The target is a MoaD/ThiS family protein from Lentisphaera.

Target sequence: MNCYHLQYFSLLGDFTKKSSEALNSEAQSPEELYAEIEQIYSFSYDKDKFRVAINDEFSDWNTALNDGDRIVFIPPVAGG

Starting nanobody (VHH), numbered sequentially like the target: EVQLVESGGGLVQAGGSLRLSCVASGINVGTHIMAWYRQPPGNERDWVATILSRSTDYADSVKGRFTVSRDNAKNTLYLQMNSLEPEDTATYYCWDLNTKIWGQGTLVTVSS

Backbone model:
């Protein structure tokens, strides 16, 4: 069980109704963590539309997460 | 008030180079997630690059030719564009993900 710090932008801010949260989770990768927030907030949106960043570095969806990590799912900008 | 002001666009021949600037006010470019987008004539805005505190990512079409950097003392984001191609013709926009503010854009025209 780790504590992760998520920051939500754009679509994820809309889905979660939050700008950020600290989440206790058994997820071991951003892929697992993304699936968990989809479950918690009852939404479905293709994760491959985002880029994942861990501690201010772009990372792969399968990167191992550590306790205290800061995770951002960086959305595409849809038309504007 | 947050403002982003792009400059440096112009007419350049294929193979040439340009450096675009995005001067920001009301935010700190060093702590925000910033990006460059471009809009070719008659098309939608396309992602070009995103800069984080510790890494940068680029669209495949510009990798190796474009470099994003910033000067925190001038609160300015740069886009160095090398080996320009006619397909790079577009209005280039600076964008701040944190505030969702766009700049006004600067036109780059690459002639063959």
């Amino acid at each position: 069980m780790n504590c992760y710090h998520l920051q939500y932008f754009s679509l994820l801010g809309d889905f979660t109704k939050k700008s950020s949260e600290a989440l206790n989770s058994e997820a071991q990768s951003p892929e697992e963590l993304y699936a968990e927030i989809e479950q918690i907030y009852s939404f479905s949106y293709d994760k491959d539309k985002f880029r994942v960043a861990i501690n201010d570095e772009f990372s792969d969806w399968n990167t191992a997460l550590n306790d205290g990590d800061r995770i951002v799912f960086i959305p595409p900008v849809a038309g504007g | 008030e947050v403002q982003l002001v792009e400059s440096g666009g112009g007419l350049v021949q294929a193979g040439g180079s340009l450096r675009l600037s995005c001067v920001a006010s009301g935010i700190n470019v060093g702590t925000h997630i910033m990006a460059w987008y471009r809009q070719p004539p008659g098309n939608e805005r396309d992602w070009v690059a995103t800069i984080l505190s510790r890494s940068t990512d680029y669209a495949d079409s510009v990798k190796g030719r474009f470099t994003v950097s910033r000067d925190n003392a001038k609160n300015t984001l740069y886009l160095q564009m090398n080996s320009l191609e006619p397909e790079d013709t577009a209005t280039y926009y600076c964008w701040d993900l944190n505030t969702k503010i766009w700049g006004q854009g600067t036109l780059v025209t690459v002639s063959s």

Everything said here about structure and binding comes from computed predictions, not from measurements.

## Mutant 1: S53E and L97P

The starting nanobody is the reference, meaning the best design so far. Its Ser53, in CDR2, rests against target Asp56, and its Leu97, in CDR3, against target Phe9 and Pro75. Swapping both is computed to be strongly unfavorable, and no reliable binding pose emerges. Glutamate may repel the aspartate, and proline may distort CDR3, but the two effects cannot be separated.

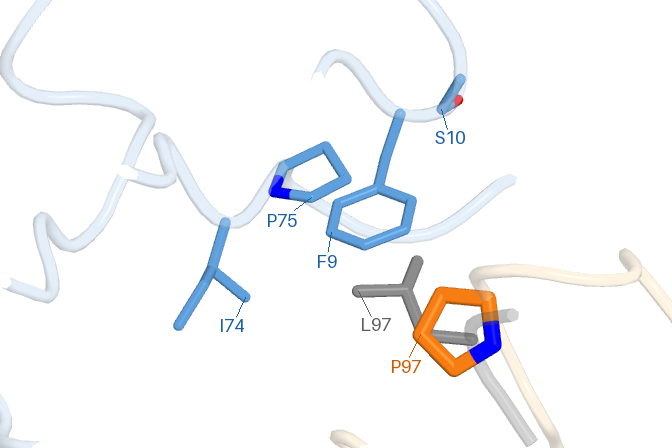
L97P near target Phe9, Ser10, Ile74 and Pro75, with the old side chain gray, the new one orange and target residues blue. Each close-up shows one of several predicted models, with close polar atoms joined by dashes; the description keeps to bonds found in a majority of the models.

## Mutant 2: L52D and L97F

Binder Leu52, in CDR2, lies against target Asp56, Glu57, Phe58 and Ile74, while binder Leu97 meets target Phe9 and Pro75. This pair of swaps is computed to be highly unfavorable. The complex cannot be modelled with confidence. Aspartate would bring a negative charge to a partly greasy, partly acidic site, though the bulkier phenylalanine could also be responsible.

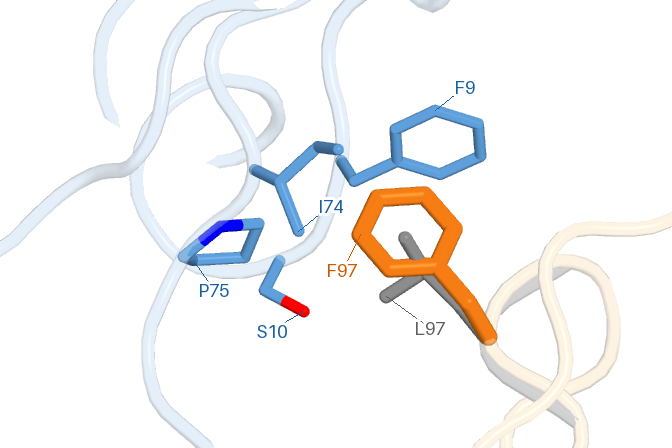
L97F, laid onto the reference pose, with target Phe9, Ser10, Ile74 and Pro75.

## Mutant 3: N98I

Asn98, in the binder's CDR3, touches target Phe9. Isoleucine here is computed to be unfavorable, and the pose becomes uncertain. A hydrophobic residue might seem a natural partner for an aromatic ring, but isoleucine branches close to the backbone and may not suit a loop shape that asparagine allows.

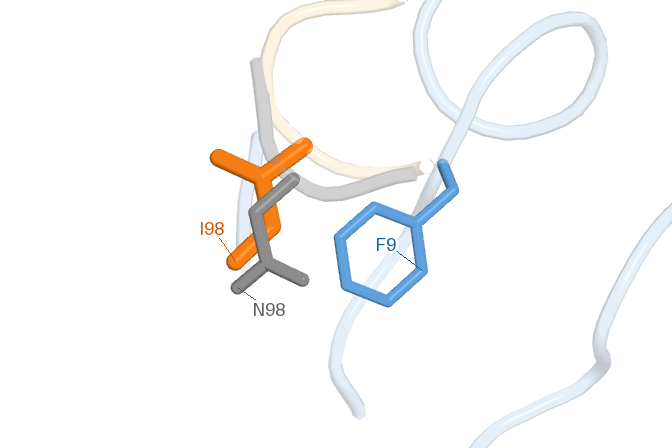
N98I beside target Phe9.

## Mutant 4: S53G and T56V

Both swaps fall in CDR2, where binder Ser53 contacts target Asp56 and binder Thr56 only grazes target Phe58. Together they are computed to be favorable, and this mutant becomes the reference.

Gly53 and Val56 hardly reach those same target residues, but their neighbors shift. Binder Leu52 gains target Ala53 and leaves target Glu57, and binder Arg54 stops packing against target Asp56 and Glu57. Glycine's flexibility may let the loop settle differently, although the gain cannot be assigned to either swap alone.

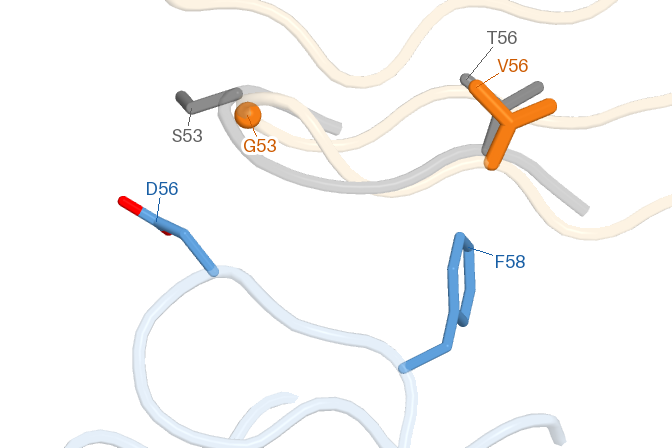
S53G and T56V with target Asp56 and Phe58.

## Mutant 5: S55R

Binder Ser55, in CDR2, sits against target Glu57 and hydrogen bonds to the backbone of target Phe58. The change to arginine is computed to be very unfavorable, leaving no dependable pose. Although a nearby glutamate offers an opposite charge, the long side chain probably cannot reproduce serine's close approach to the target backbone.

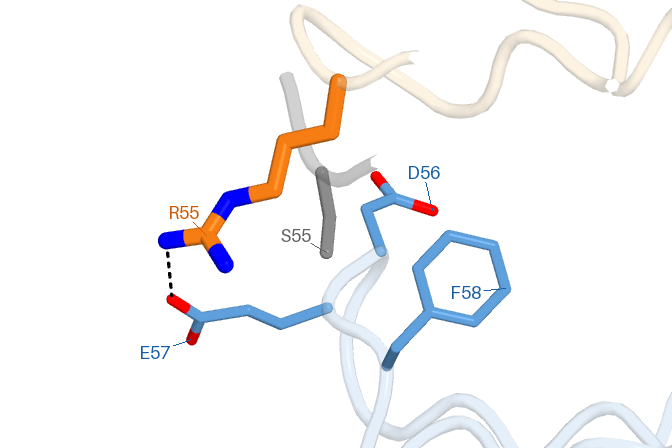
S55R near target Asp56, Glu57 and Phe58.

## Mutant 6: T50R

Thr50, in the binder's CDR2, leans on target Phe58. Placing arginine there is computed to be unfavorable. Arg50 keeps the Phe58 contact but also presses against target Arg51, bringing two positive charges together, and binder Leu52 loses target Ala53. Both repulsion and extra bulk are plausible causes.

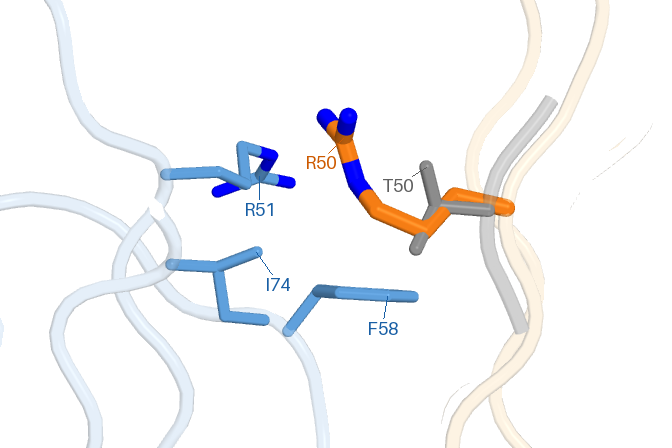
T50R with target Arg51, Phe58 and Ile74.

## Mutant 7: K100E

This swap reverses the charge of binder Lys100, a CDR3 residue that just brushes target Ser10. It is computed to be favorable and is carried forward in the new reference. Glu100 makes the same marginal contact, so direct interactions do not explain the gain. An effect on the loop itself or on longer-range electrostatics is possible.

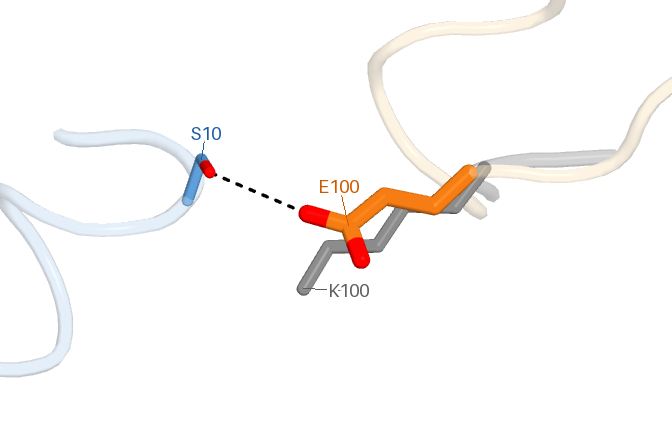
K100E near target Ser10.

## Mutant 8: G53K and S55F

In the reference, binder Gly53 scarcely meets target Asp56. Binder Ser55 lies against target Glu57 and Phe58 and hydrogen bonds to the latter's backbone. The double swap is computed to be unfavorable.

Lys53 now packs against target Asp56, and Phe55 still contacts target Glu57 and Phe58. However, phenylalanine has no hydroxyl, the hydrogen bond disappears, and binder Leu52 loses target Ala53. Either swap could be unsettling CDR2.

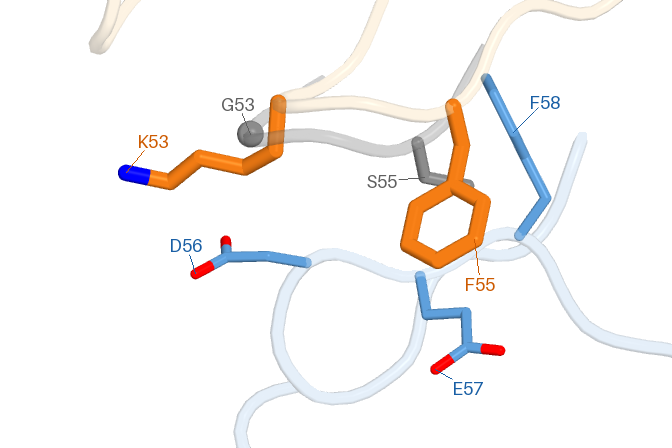
S55F and G53K with target Asp56, Glu57 and Phe58.

## Mutant 9: L52R

Binder Leu52 now nestles among target Ala53, Asp56 and Phe58. Arginine in its place is computed to be strongly unfavorable, and no trustworthy pose is found. The acidic neighbor evidently does not compensate, probably because a long, charged side chain fits poorly against the alanine and the aromatic ring.

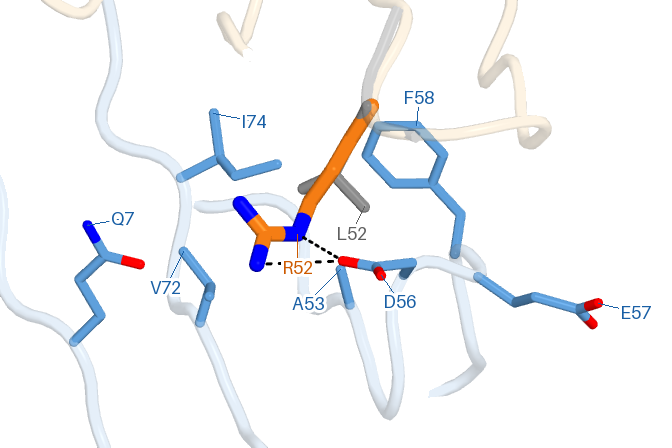
L52R among target Gln7, Ala53, Asp56, Glu57, Phe58, Val72 and Ile74.

## Mutant 10: L52I

Here the same binder leucine, in contact with target Ala53, Asp56 and Phe58, is exchanged for its isomer. The swap is computed to be strongly favorable, and the reference now carries Ile52.

Isoleucine touches the same three target residues, so the identity of its partners does not account for the improvement. Moving the branch closer to the backbone may give a snugger fit or steady the loop while preserving hydrophobic character.

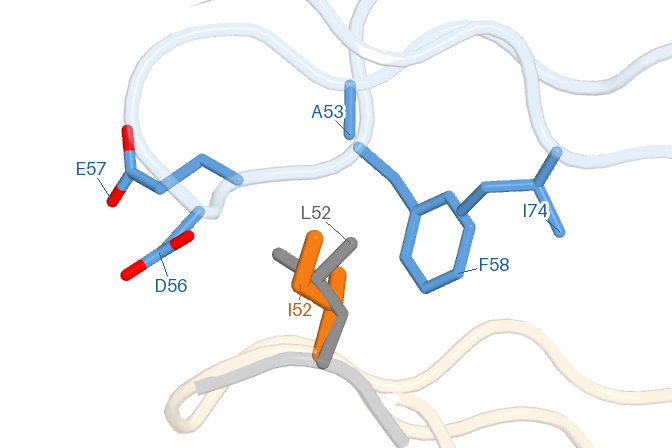
L52I with target Ala53, Asp56, Glu57, Phe58 and Ile74.

## Mutant 11: S55T

Binder Ser55 contacts target Glu57 and bonds to the backbone of target Phe58, and this swap adds one methyl group to it. The result is computed to be unfavorable. Thr55 retains both interactions, so no lost contact explains the decline. The added branch may crowd the site or strain the local geometry.

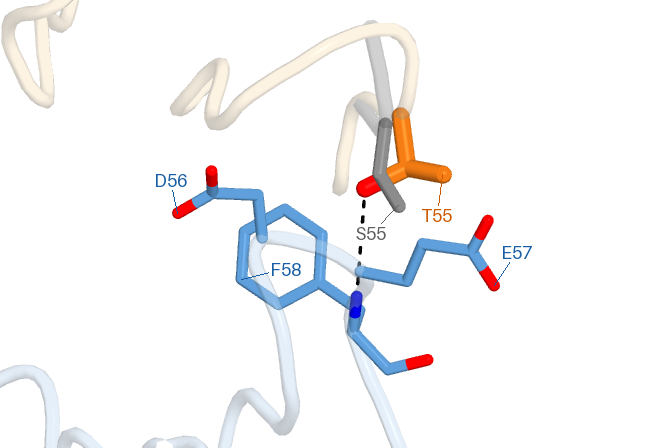
S55T beside target Asp56, Glu57 and Phe58.

## Mutant 12: G53F and L97F

Phenylalanine replaces both binder Gly53, which barely reaches target Asp56, and binder Leu97, which rests on target Phe9 and Pro75. The combination is computed to be highly unfavorable.

Phe53 packs against target Asp56. Phe97 keeps target Pro75 and picks up Ile74 and Val77, but gives up Phe9. Losing that ring contact may be costly, as may losing glycine's flexibility. Touching more residues does not guarantee a better fit.

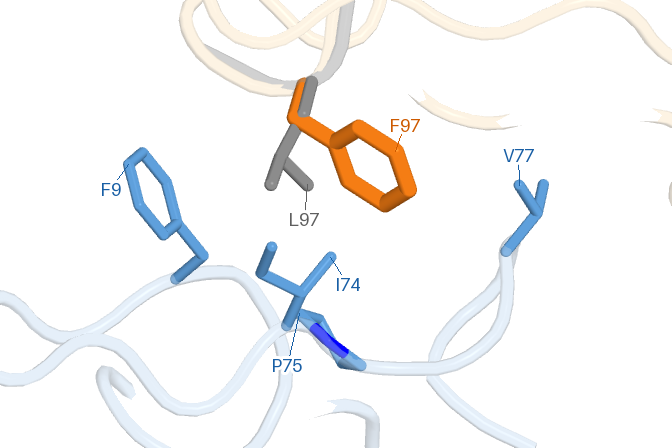
L97F with target Phe9, Ile74, Pro75 and Val77.

## Mutant 13: I52N

Binder Ile52 lies against target Ala53, Asp56 and Phe58. Asparagine, similar in size but polar, is computed to be very unfavorable. Asn52 holds on to target Asp56 and Phe58 but loses Ala53, while binder Ser55 adds a contact with target Phe58. As with arginine, the likely problem is a polar group in a site that prefers hydrocarbon.

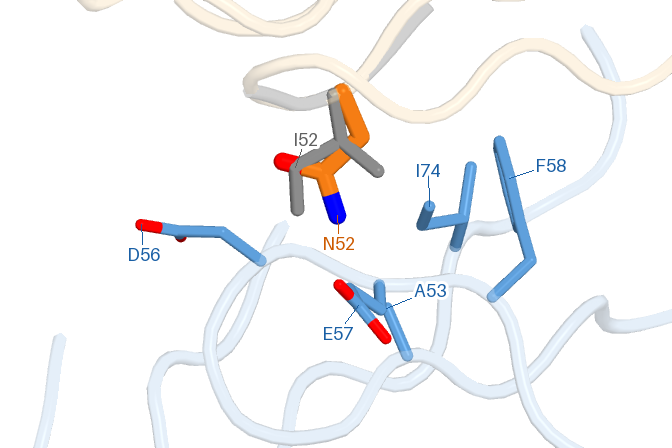
I52N with target Ala53, Asp56, Glu57, Phe58 and Ile74.

## Mutant 14: I52R and N98F

These swaps remove binder Ile52 from its site on target Ala53, Asp56 and Phe58, and binder Asn98 from beside target Phe9. Jointly they are computed to be strongly unfavorable, with no convincing pose. Arg52 alone had that effect in mutant 9 and may be sufficient here, so little can be concluded about Phe98.

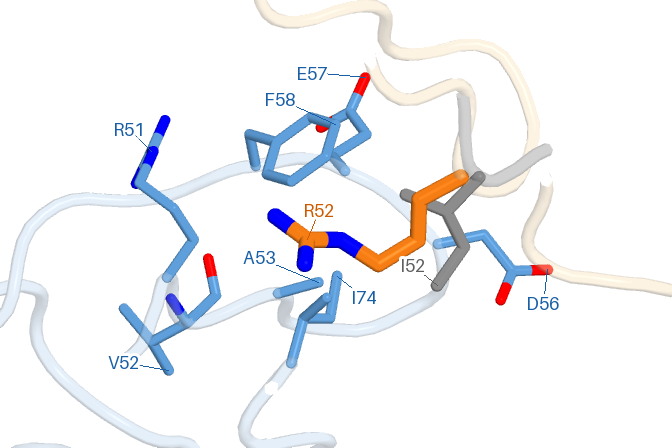
I52R, laid onto the reference pose, with target Arg51, Ala53, Asp56, Glu57, Phe58 and Ile74.

## Mutant 15: I33N

Ile33, in the binder's CDR1, spans target Phe9 and Ile74. Exchanging it for asparagine is computed to be highly unfavorable, and the binder can no longer be placed reliably. Both partners are nonpolar, so an amide would probably give up hydrogen bonds to water without finding replacements.

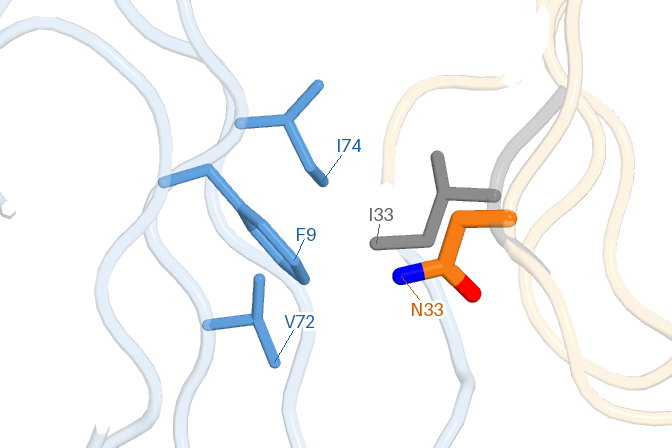
I33N near target Phe9, Val72 and Ile74.

## Mutant 16: T50L

Binder Thr50, which touches target Phe58, becomes a larger and more hydrophobic residue. This swap is computed to be unfavorable. Leu50 reaches target Ile74 as well as Phe58, and binder Ser55 also gains Phe58, so the contacts offer no obvious explanation. Since arginine also falls short here, the position may prefer something as compact as threonine.

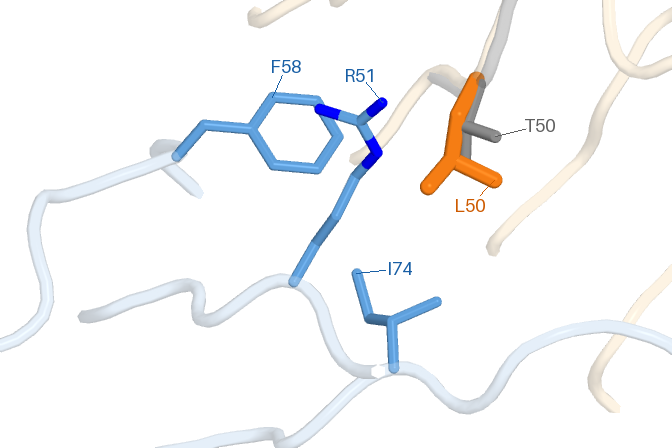
T50L with target Arg51, Phe58 and Ile74.

## Mutant 17: S55A

This swap removes the hydroxyl from binder Ser55, which touches target Glu57 and hydrogen bonds to the backbone of target Phe58. It is computed to be strongly unfavorable. Ala55 packs against target Phe58, but the hydrogen bond and the Glu57 contact are gone. Alanine adds no bulk, which suggests that the hydroxyl itself matters, while the threonine result suggests that shape matters too.

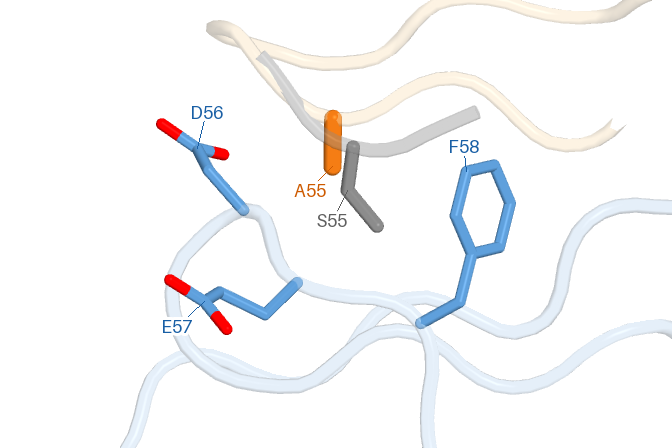
S55A beside target Asp56, Glu57 and Phe58.

## The resulting design and its interface

The best design overall is mutant 10, which carries L52I, S53G, T56V and K100E. It is predicted to bind far better than the starting nanobody, with a confidently modelled interface.

Final sequence: EVQLVESGGGLVQAGGSLRLSCVASGINVGTHIMAWYRQPPGNERDWVATIIGRSVDYADSVKGRFTVSRDNAKNTLYLQMNSLEPEDTATYYCWDLNTEIWGQGTLVTVSS

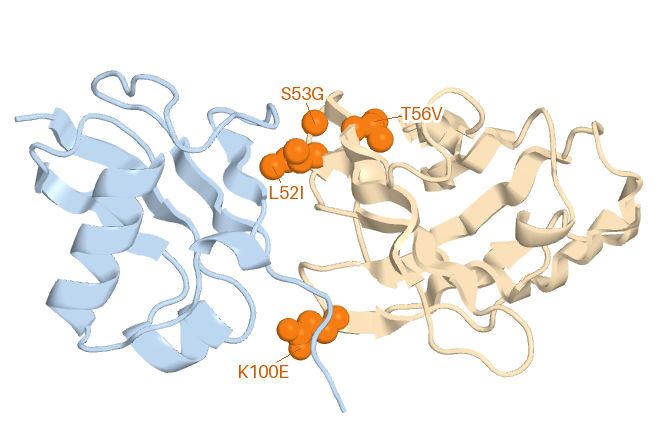
The whole final complex, with the target pale blue, the binder pale orange and side chains that differ from the start as orange spheres.

The predictions favor a binder that covers two neighboring areas of the target. One is the nonpolar surface of target Phe9, Ile74, Pro75 and Val77. Binder Ile33, Leu97 and Asn98 gather around target Phe9, while binder Tyr37, Trp95 and Trp102 meet target Val77, although these three aromatics are never varied. Position 33 appears to need a hydrophobic side chain, and position 98 prefers asparagine to isoleucine. Leucine remains the choice at 97, but its alternatives appear only in double swaps.

The other area surrounds target Phe58 and is engaged by CDR2. Here the predictions favor a branched hydrophobic residue at binder position 52, especially isoleucine, against target Ala53 and Phe58. They also favor a compact threonine at 50 and a serine at 55 that hydrogen bonds to the target backbone. Binder Asp57, left unchanged throughout, forms a salt bridge with target Arg51. At the margins, binder Gly53 and Val56 are favored as a pair, and glutamate is preferred to lysine at 100.

In the binder, the predictions argue against polar or charged residues at 52, asparagine at 33, larger residues at 50 (including a positive charge beside target Arg51), and either enlarging Ser55 or removing its hydroxyl.